Substitutions in a nanobody designed against UPF0102 protein E6J64_12435

The target was the bacterial UPF0102 protein E6J64_12435: MSTARQRFGDLGEKAAEELLAGQGYRIVARKHRCPRGEVDLVAEHGDLLVFVEVRTRATSAFGGPEETVGTAKQQRLIRAARDFLARWRGAPRDLRFDVIAVVDAPGGPRVEHFPGAFDTPY

The starting nanobody, numbered sequentially along its chain, was: QVQLQESGGGLVQAGDSLRLSCAASGRTSSIYTMGWFRQAPGKEREFVAGIRLSDGSTHYADFVKGRFTISRDNVKNTVYLQMNSLKPEDTAVYYCAALEGNVLTRIEELYLYWGQGTQVTVSS

All structures, and every gain, loss or preservation of binding, were computed rather than measured.

The first variant placed lysine instead of Asn102 in the binder's CDR3 loop, where asparagine lay against target Pro92 and shared a backbone hydrogen bond with Arg93. Binding was expected to fall. Lysine kept the bond but lost the Pro92 contact, suggesting that the shorter, neutral side chain fitted this target loop better.

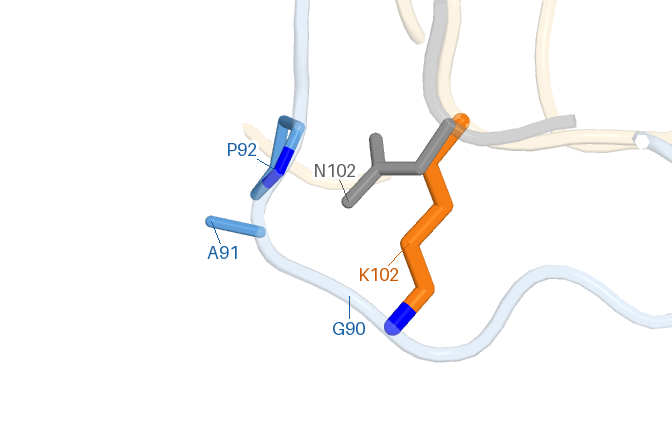
Lysine in place of Asn102 near target Gly90, Ala91 and Pro92, with the old side chain gray, the new one orange and target residues blue. In every panel, a dashed line is a polar contact in that particular model; a bond that most other predictions lack is treated as absent in the text.

Glutamate was tried in place of binder Arg106, a CDR3 residue resting on target Tyr122. With this substitution, the nanobody became a weaker predicted binder. Glutamate found no stable partner, so the lost aromatic contact or the reversed charge may have been responsible.

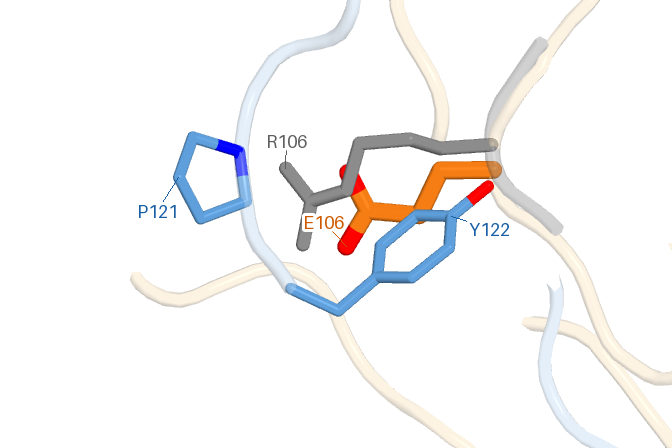
Glutamate in place of Arg106, with target Pro121 and Tyr122.

One variant combined tyrosine in place of Arg52 with tryptophan in place of Leu110. Binder Arg52, in CDR2, touched target Pro92, hydrogen-bonded to the Arg93 backbone and formed a salt bridge with Asp94. Binder Leu110, in CDR3, sat among target Ile78, Ala81, Arg82 and Leu95. The pair was predicted to be strongly detrimental. No reliable binding arrangement emerged; either ring might have crowded its site, but their effects were not separated.

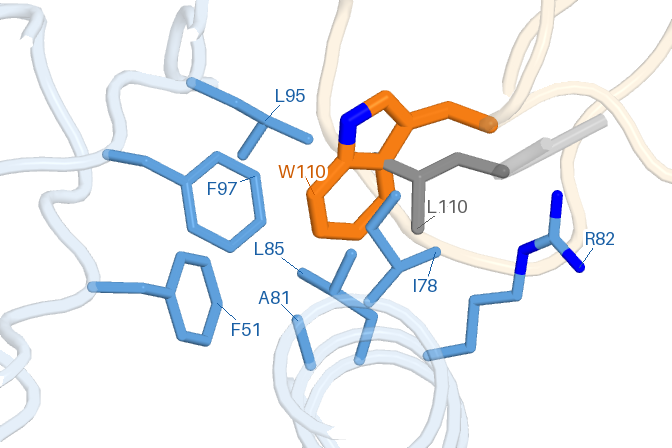
Tryptophan in place of Leu110, with target Ile78, Ala81, Arg82 and Leu95.

Valine in place of Arg106 was paired with tryptophan in place of Ile107. The arginine had contacted target Tyr122, and the isoleucine target Ile78 and Phe97. This variant lost to the starting design in predicted binding. Tryptophan kept both partners, reached target Phe118 and hydrogen-bonded to Asp119, while binder Thr105 settled against target Leu95. Valine made no lasting contact, a loss that may have outweighed these additions.

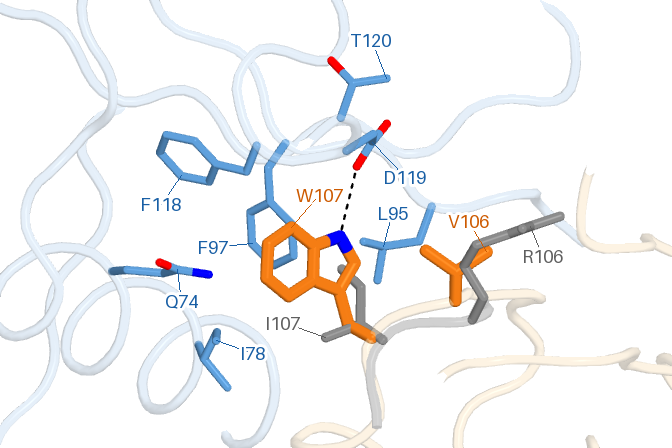
Tryptophan in place of Ile107 and valine in place of Arg106, with target Ile78, Phe97, Phe118 and Asp119.

Glycine in place of Leu104, whose backbone hydrogen-bonded to target Arg93 and Leu95, accompanied lysine in place of Arg106, the partner of target Tyr122. The computed effect was roughly neutral. Glycine preserved both bonds, which evidently did not require the leucine side chain, and lysine bonded to Tyr122 through its own backbone. Binder Arg52 gained a salt bridge to target Asp47 and packing against Arg93, and binder Asp55 met target Pro92. Neither substitution was kept.

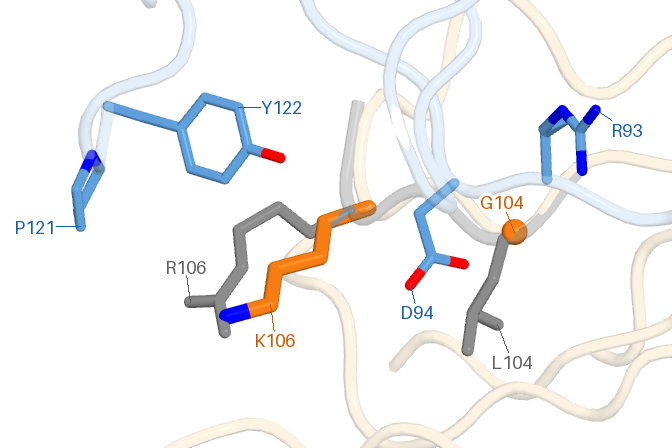
Glycine in place of Leu104 and lysine in place of Arg106, with target Arg93, Asp94 and Tyr122.

Arginine was introduced in place of Glu100, a CDR3 residue that grazed target Ala86, along with glutamate in place of Ile107, which lay on target Ile78 and Phe97. The prediction was a large loss of affinity. The complex could not be modelled with confidence. A charge facing two hydrophobic residues was a plausible cause, although the arginine could have contributed.

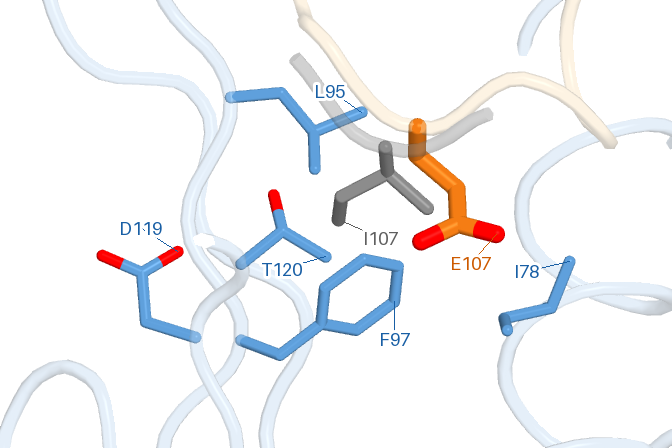
Glutamate in place of Ile107, with target Ile78, Leu95 and Phe97.

Glutamate in place of Leu110 altered the side chain lodged between the target's helix (Ile78, Ala81, Arg82) and strand (Leu95). Binding was expected to fall sharply. The binder had no dependable position, probably because burying a carboxylate in this largely nonpolar site would strip away its water without compensation.

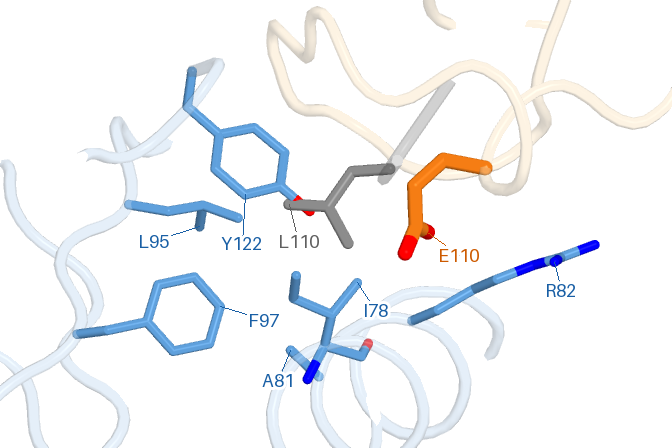
Glutamate in place of Leu110, with target Ile78, Ala81, Arg82 and Leu95.

Aspartate in place of Glu109 shortened a CDR3 residue that touched target Ile78 and bonded through its backbone to target Arg82. The modelled binder became neither appreciably tighter nor weaker. Both interactions survived, and a new hydrogen bond to target Gln75 apparently added little, perhaps because water competed for it. Glutamate was retained.

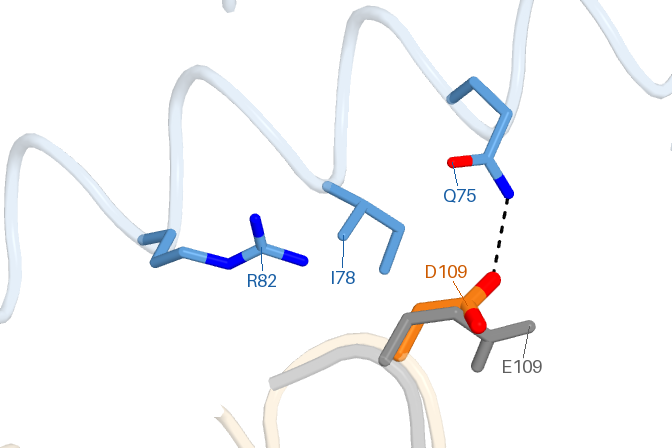
Aspartate in place of Glu109, with target Gln75, Ile78 and Arg82.

Another variant carried arginine in place of Leu104, the backbone partner of target Arg93 and Leu95, and lysine in place of Thr105, which only brushed Leu95. Relative to the best design so far, it was predicted to be highly detrimental. No trustworthy complex resulted. Two added positive charges near target Arg93 and nonpolar Leu95 may have disturbed the backbone pairing.

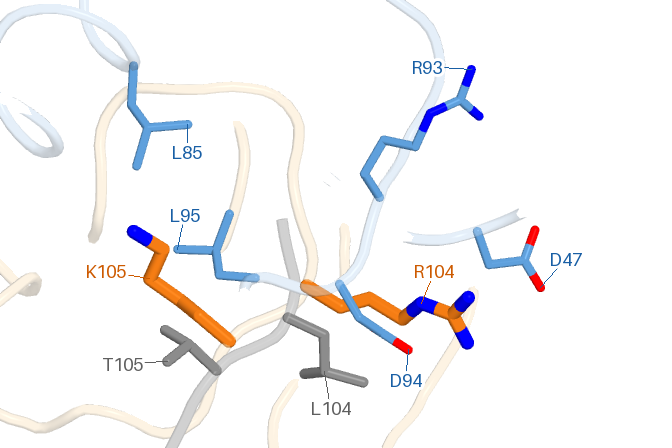
Arginine in place of Leu104 and lysine in place of Thr105, with target Arg93, Asp94 and Leu95.

Isoleucine was tested in place of Val103, a CDR3 residue nestled among target Leu85, Trp88, Arg93 and Leu95. It lost by a wide margin in predicted binding, and its placement on the target was uncertain. Since isoleucine adds only one carbon, the pocket appeared to have little spare room.

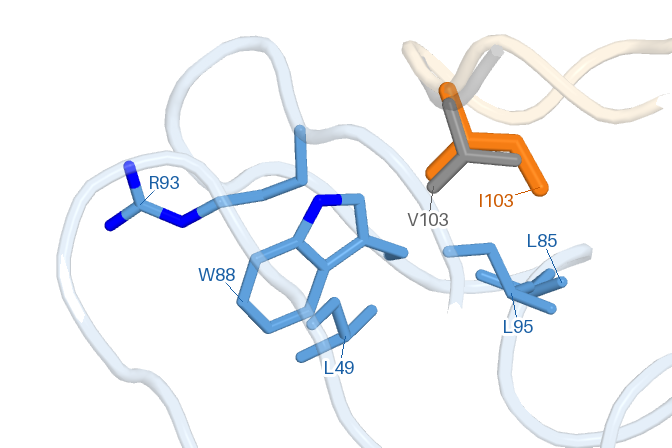
Isoleucine in place of Val103, with target Leu49, Leu85, Trp88 and Leu95.

Isoleucine in place of Leu110 moved the branch point of the side chain touching target Ile78, Ala81, Arg82 and Leu95. Predicted binding was better. Isoleucine gave up the helix contacts and lay against target strand residues Leu95 and Phe97, suggesting a better fit at unchanged size and similar hydrophobicity. This variant became the best design so far, and Ile110 was carried forward.

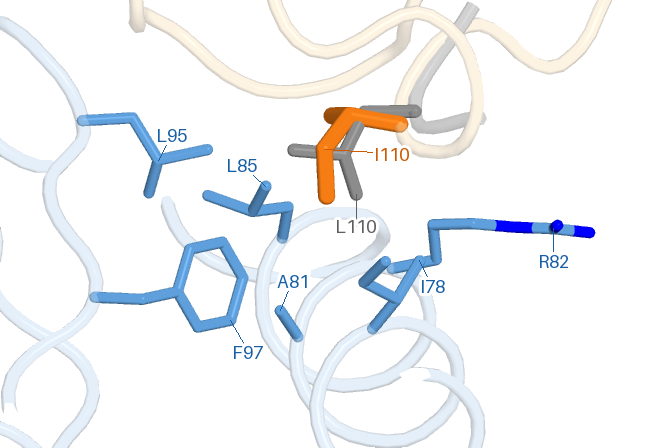
Isoleucine in place of Leu110, with target Ile78, Ala81, Leu95 and Phe97.

On that background, histidine in place of Asn102 was combined with threonine in place of Arg106. The asparagine had engaged target Pro92 and Arg93, and the arginine target Tyr122. A large loss of affinity was predicted. Histidine only skimmed its partners, and threonine held none. Binder Arg52 also lost its bonds to target Arg93 and Asp94, and binder Leu104 its bond to target Leu95, suggesting that the pair loosened the surrounding interface.

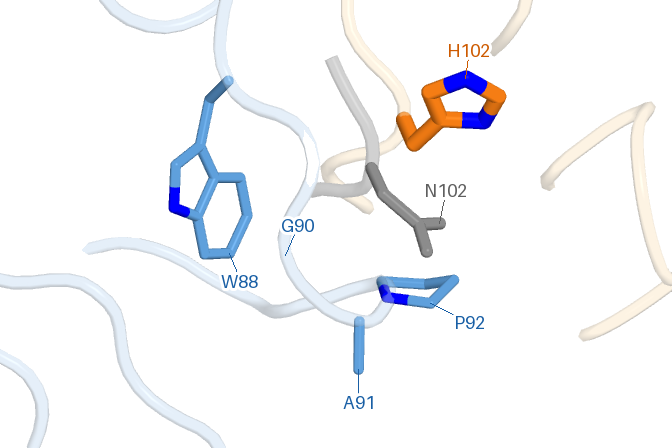
Histidine in place of Asn102, with target Trp88, Gly90, Ala91 and Pro92.

Methionine in place of Val103, in the pocket formed by target Leu85, Trp88, Arg93 and Leu95, came with tryptophan in place of Arg106, beside target Tyr122. Binding was expected to drop steeply. No credible arrangement was found. Added bulk may have interfered, though this variant alone could not show at which position.

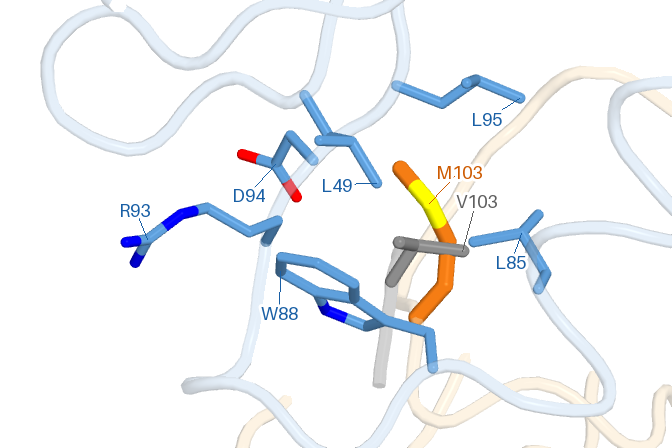
Methionine in place of Val103, with target Leu85, Trp88, Arg93 and Leu95.

Tyrosine in place of Arg106 put an aromatic ring at the position contacting target Tyr122. The nanobody became a weaker predicted binder. The new residue instead touched and hydrogen-bonded to target Asp119, which seemingly did not make up for losing the Tyr122 contact or the positive charge.

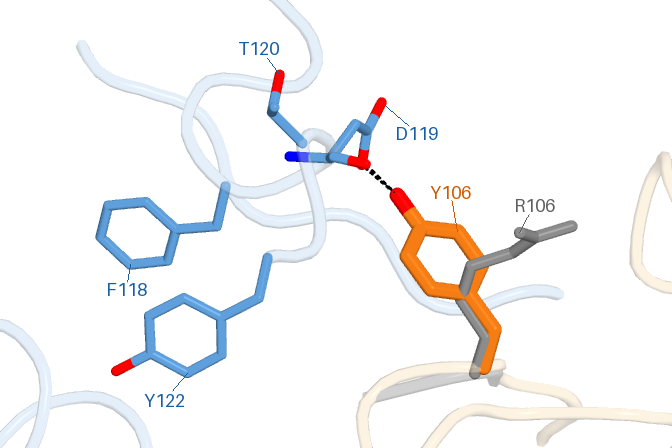
Tyrosine in place of Arg106, with target Phe118, Asp119 and Tyr122.

Methionine in place of Val103 was then tested alone, at the site bounded by target Leu85, Trp88, Arg93 and Leu95. It was predicted to be severely detrimental relative to the best design so far. The binder again could not be placed reliably, so this substitution sufficed without tryptophan at position 106. The longer chain probably overfilled the pocket.

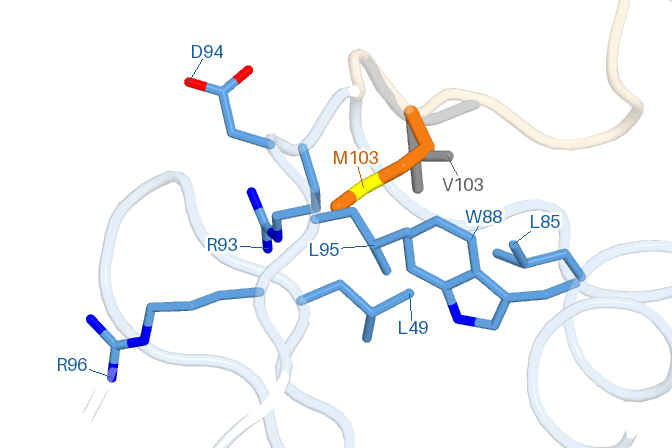
Methionine in place of Val103, laid onto the earlier design's pose, with target Leu49, Leu85, Trp88 and Leu95.

Glutamine in place of Arg52, which engaged target Pro92, Arg93 and Asp94, was paired with methionine in place of Arg106, which rested on target Tyr122. The variant lost heavily in predicted binding. Glutamine kept only Pro92, methionine had no persistent contact, and binder Leu104 lost its backbone bond to target Leu95. These losses may have acted together, and neither substitution could be singled out.

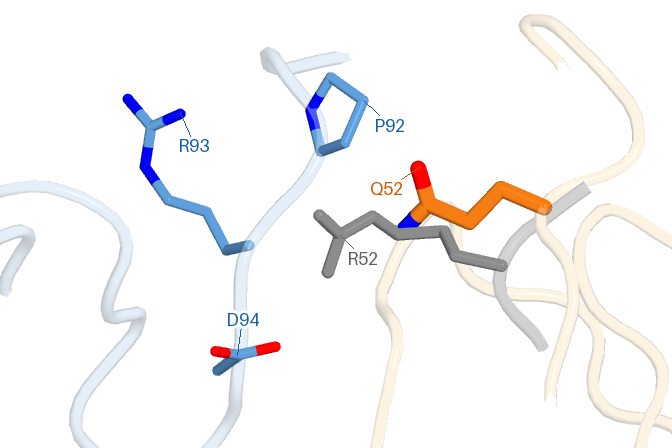
Glutamine in place of Arg52, with target Pro92, Arg93 and Asp94.

Methionine in place of Arg52, the partner of target Pro92, Arg93 and Asp94, was combined with phenylalanine in place of Leu104, whose backbone paired with target Arg93 and Leu95. The computed result was better binding. Methionine touched only Pro92, phenylalanine preserved both backbone bonds, and binder Val103 lost contact with target Arg93. The salt bridge to Asp94 was thus dispensable here, but the contacts did not explain the gain or assign it to either substitution. Both were carried forward.

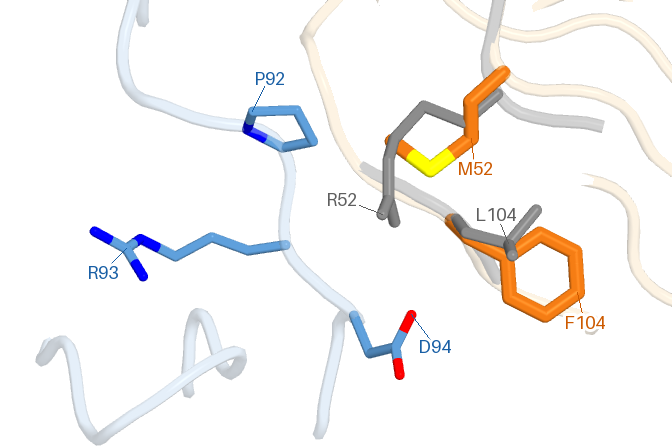
Phenylalanine in place of Leu104 and methionine in place of Arg52, with target Pro92, Arg93 and Asp94.

Proline was tried in place of Val103, which now contacted target Leu49, Leu85 and Leu95. The prediction was a large loss of affinity, and no well-defined complex emerged. The proline ring may have fitted the pocket poorly or distorted the backbone between binder residues 102 and 104, both of which had hydrogen-bonded to the target.

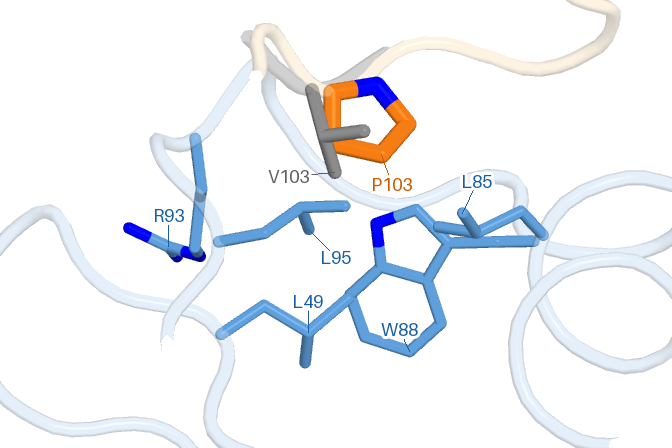
Proline in place of Val103, with target Leu49, Leu85, Trp88 and Leu95.

The best design overall carried methionine in place of Arg52, phenylalanine in place of Leu104 and isoleucine in place of Leu110. It was predicted to bind far better than the starting nanobody, and its interface was modelled with moderate confidence. Its sequence was: QVQLQESGGGLVQAGDSLRLSCAASGRTSSIYTMGWFRQAPGKEREFVAGIMLSDGSTHYADFVKGRFTISRDNVKNTVYLQMNSLKPEDTAVYYCAALEGNVFTRIEEIYLYWGQGTQVTVSS

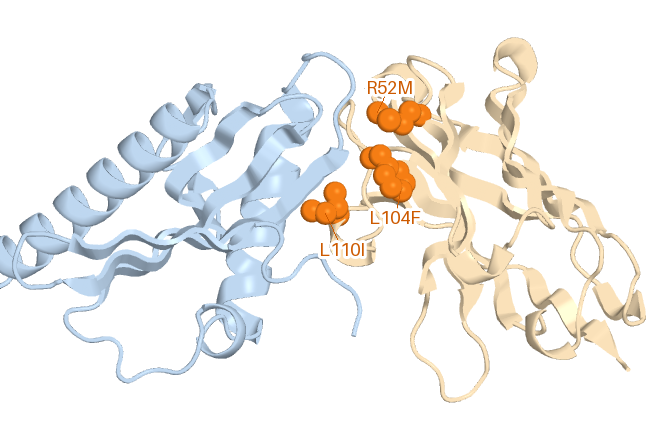
The final complex, with the target pale blue, the binder pale orange and the side chains that differ from the start as orange spheres.

Overall, the predictions favored a CDR3 whose backbone at positions 102 and 104 paired with target Arg93 and Leu95, and whose branched hydrophobic side chains covered the neighboring surface. Binder Val103 met target Leu49, Leu85 and Leu95, binder Ile107 met target Phe97, and binder Ile110 met target Leu95 and Phe97. Along the target helix, binder Glu109 and Leu112 engaged Arg82, and either acidic residue served at 109. Beside target Pro92, the predictions favored asparagine at binder position 102, and methionine at 52 when combined with phenylalanine at 104. Arginine or possibly lysine was preferred at 106, although that position was not among the final modelled contacts.

The predictions argued against enlarging binder Val103 or replacing it with proline, and against an acidic residue at 110. On the weaker evidence of paired substitutions, they also disfavored charges at 104, 105 and 107 and tryptophan at 110. They favored closely fitting nonpolar side chains and intact backbone pairing over added bulk or extra polar contacts.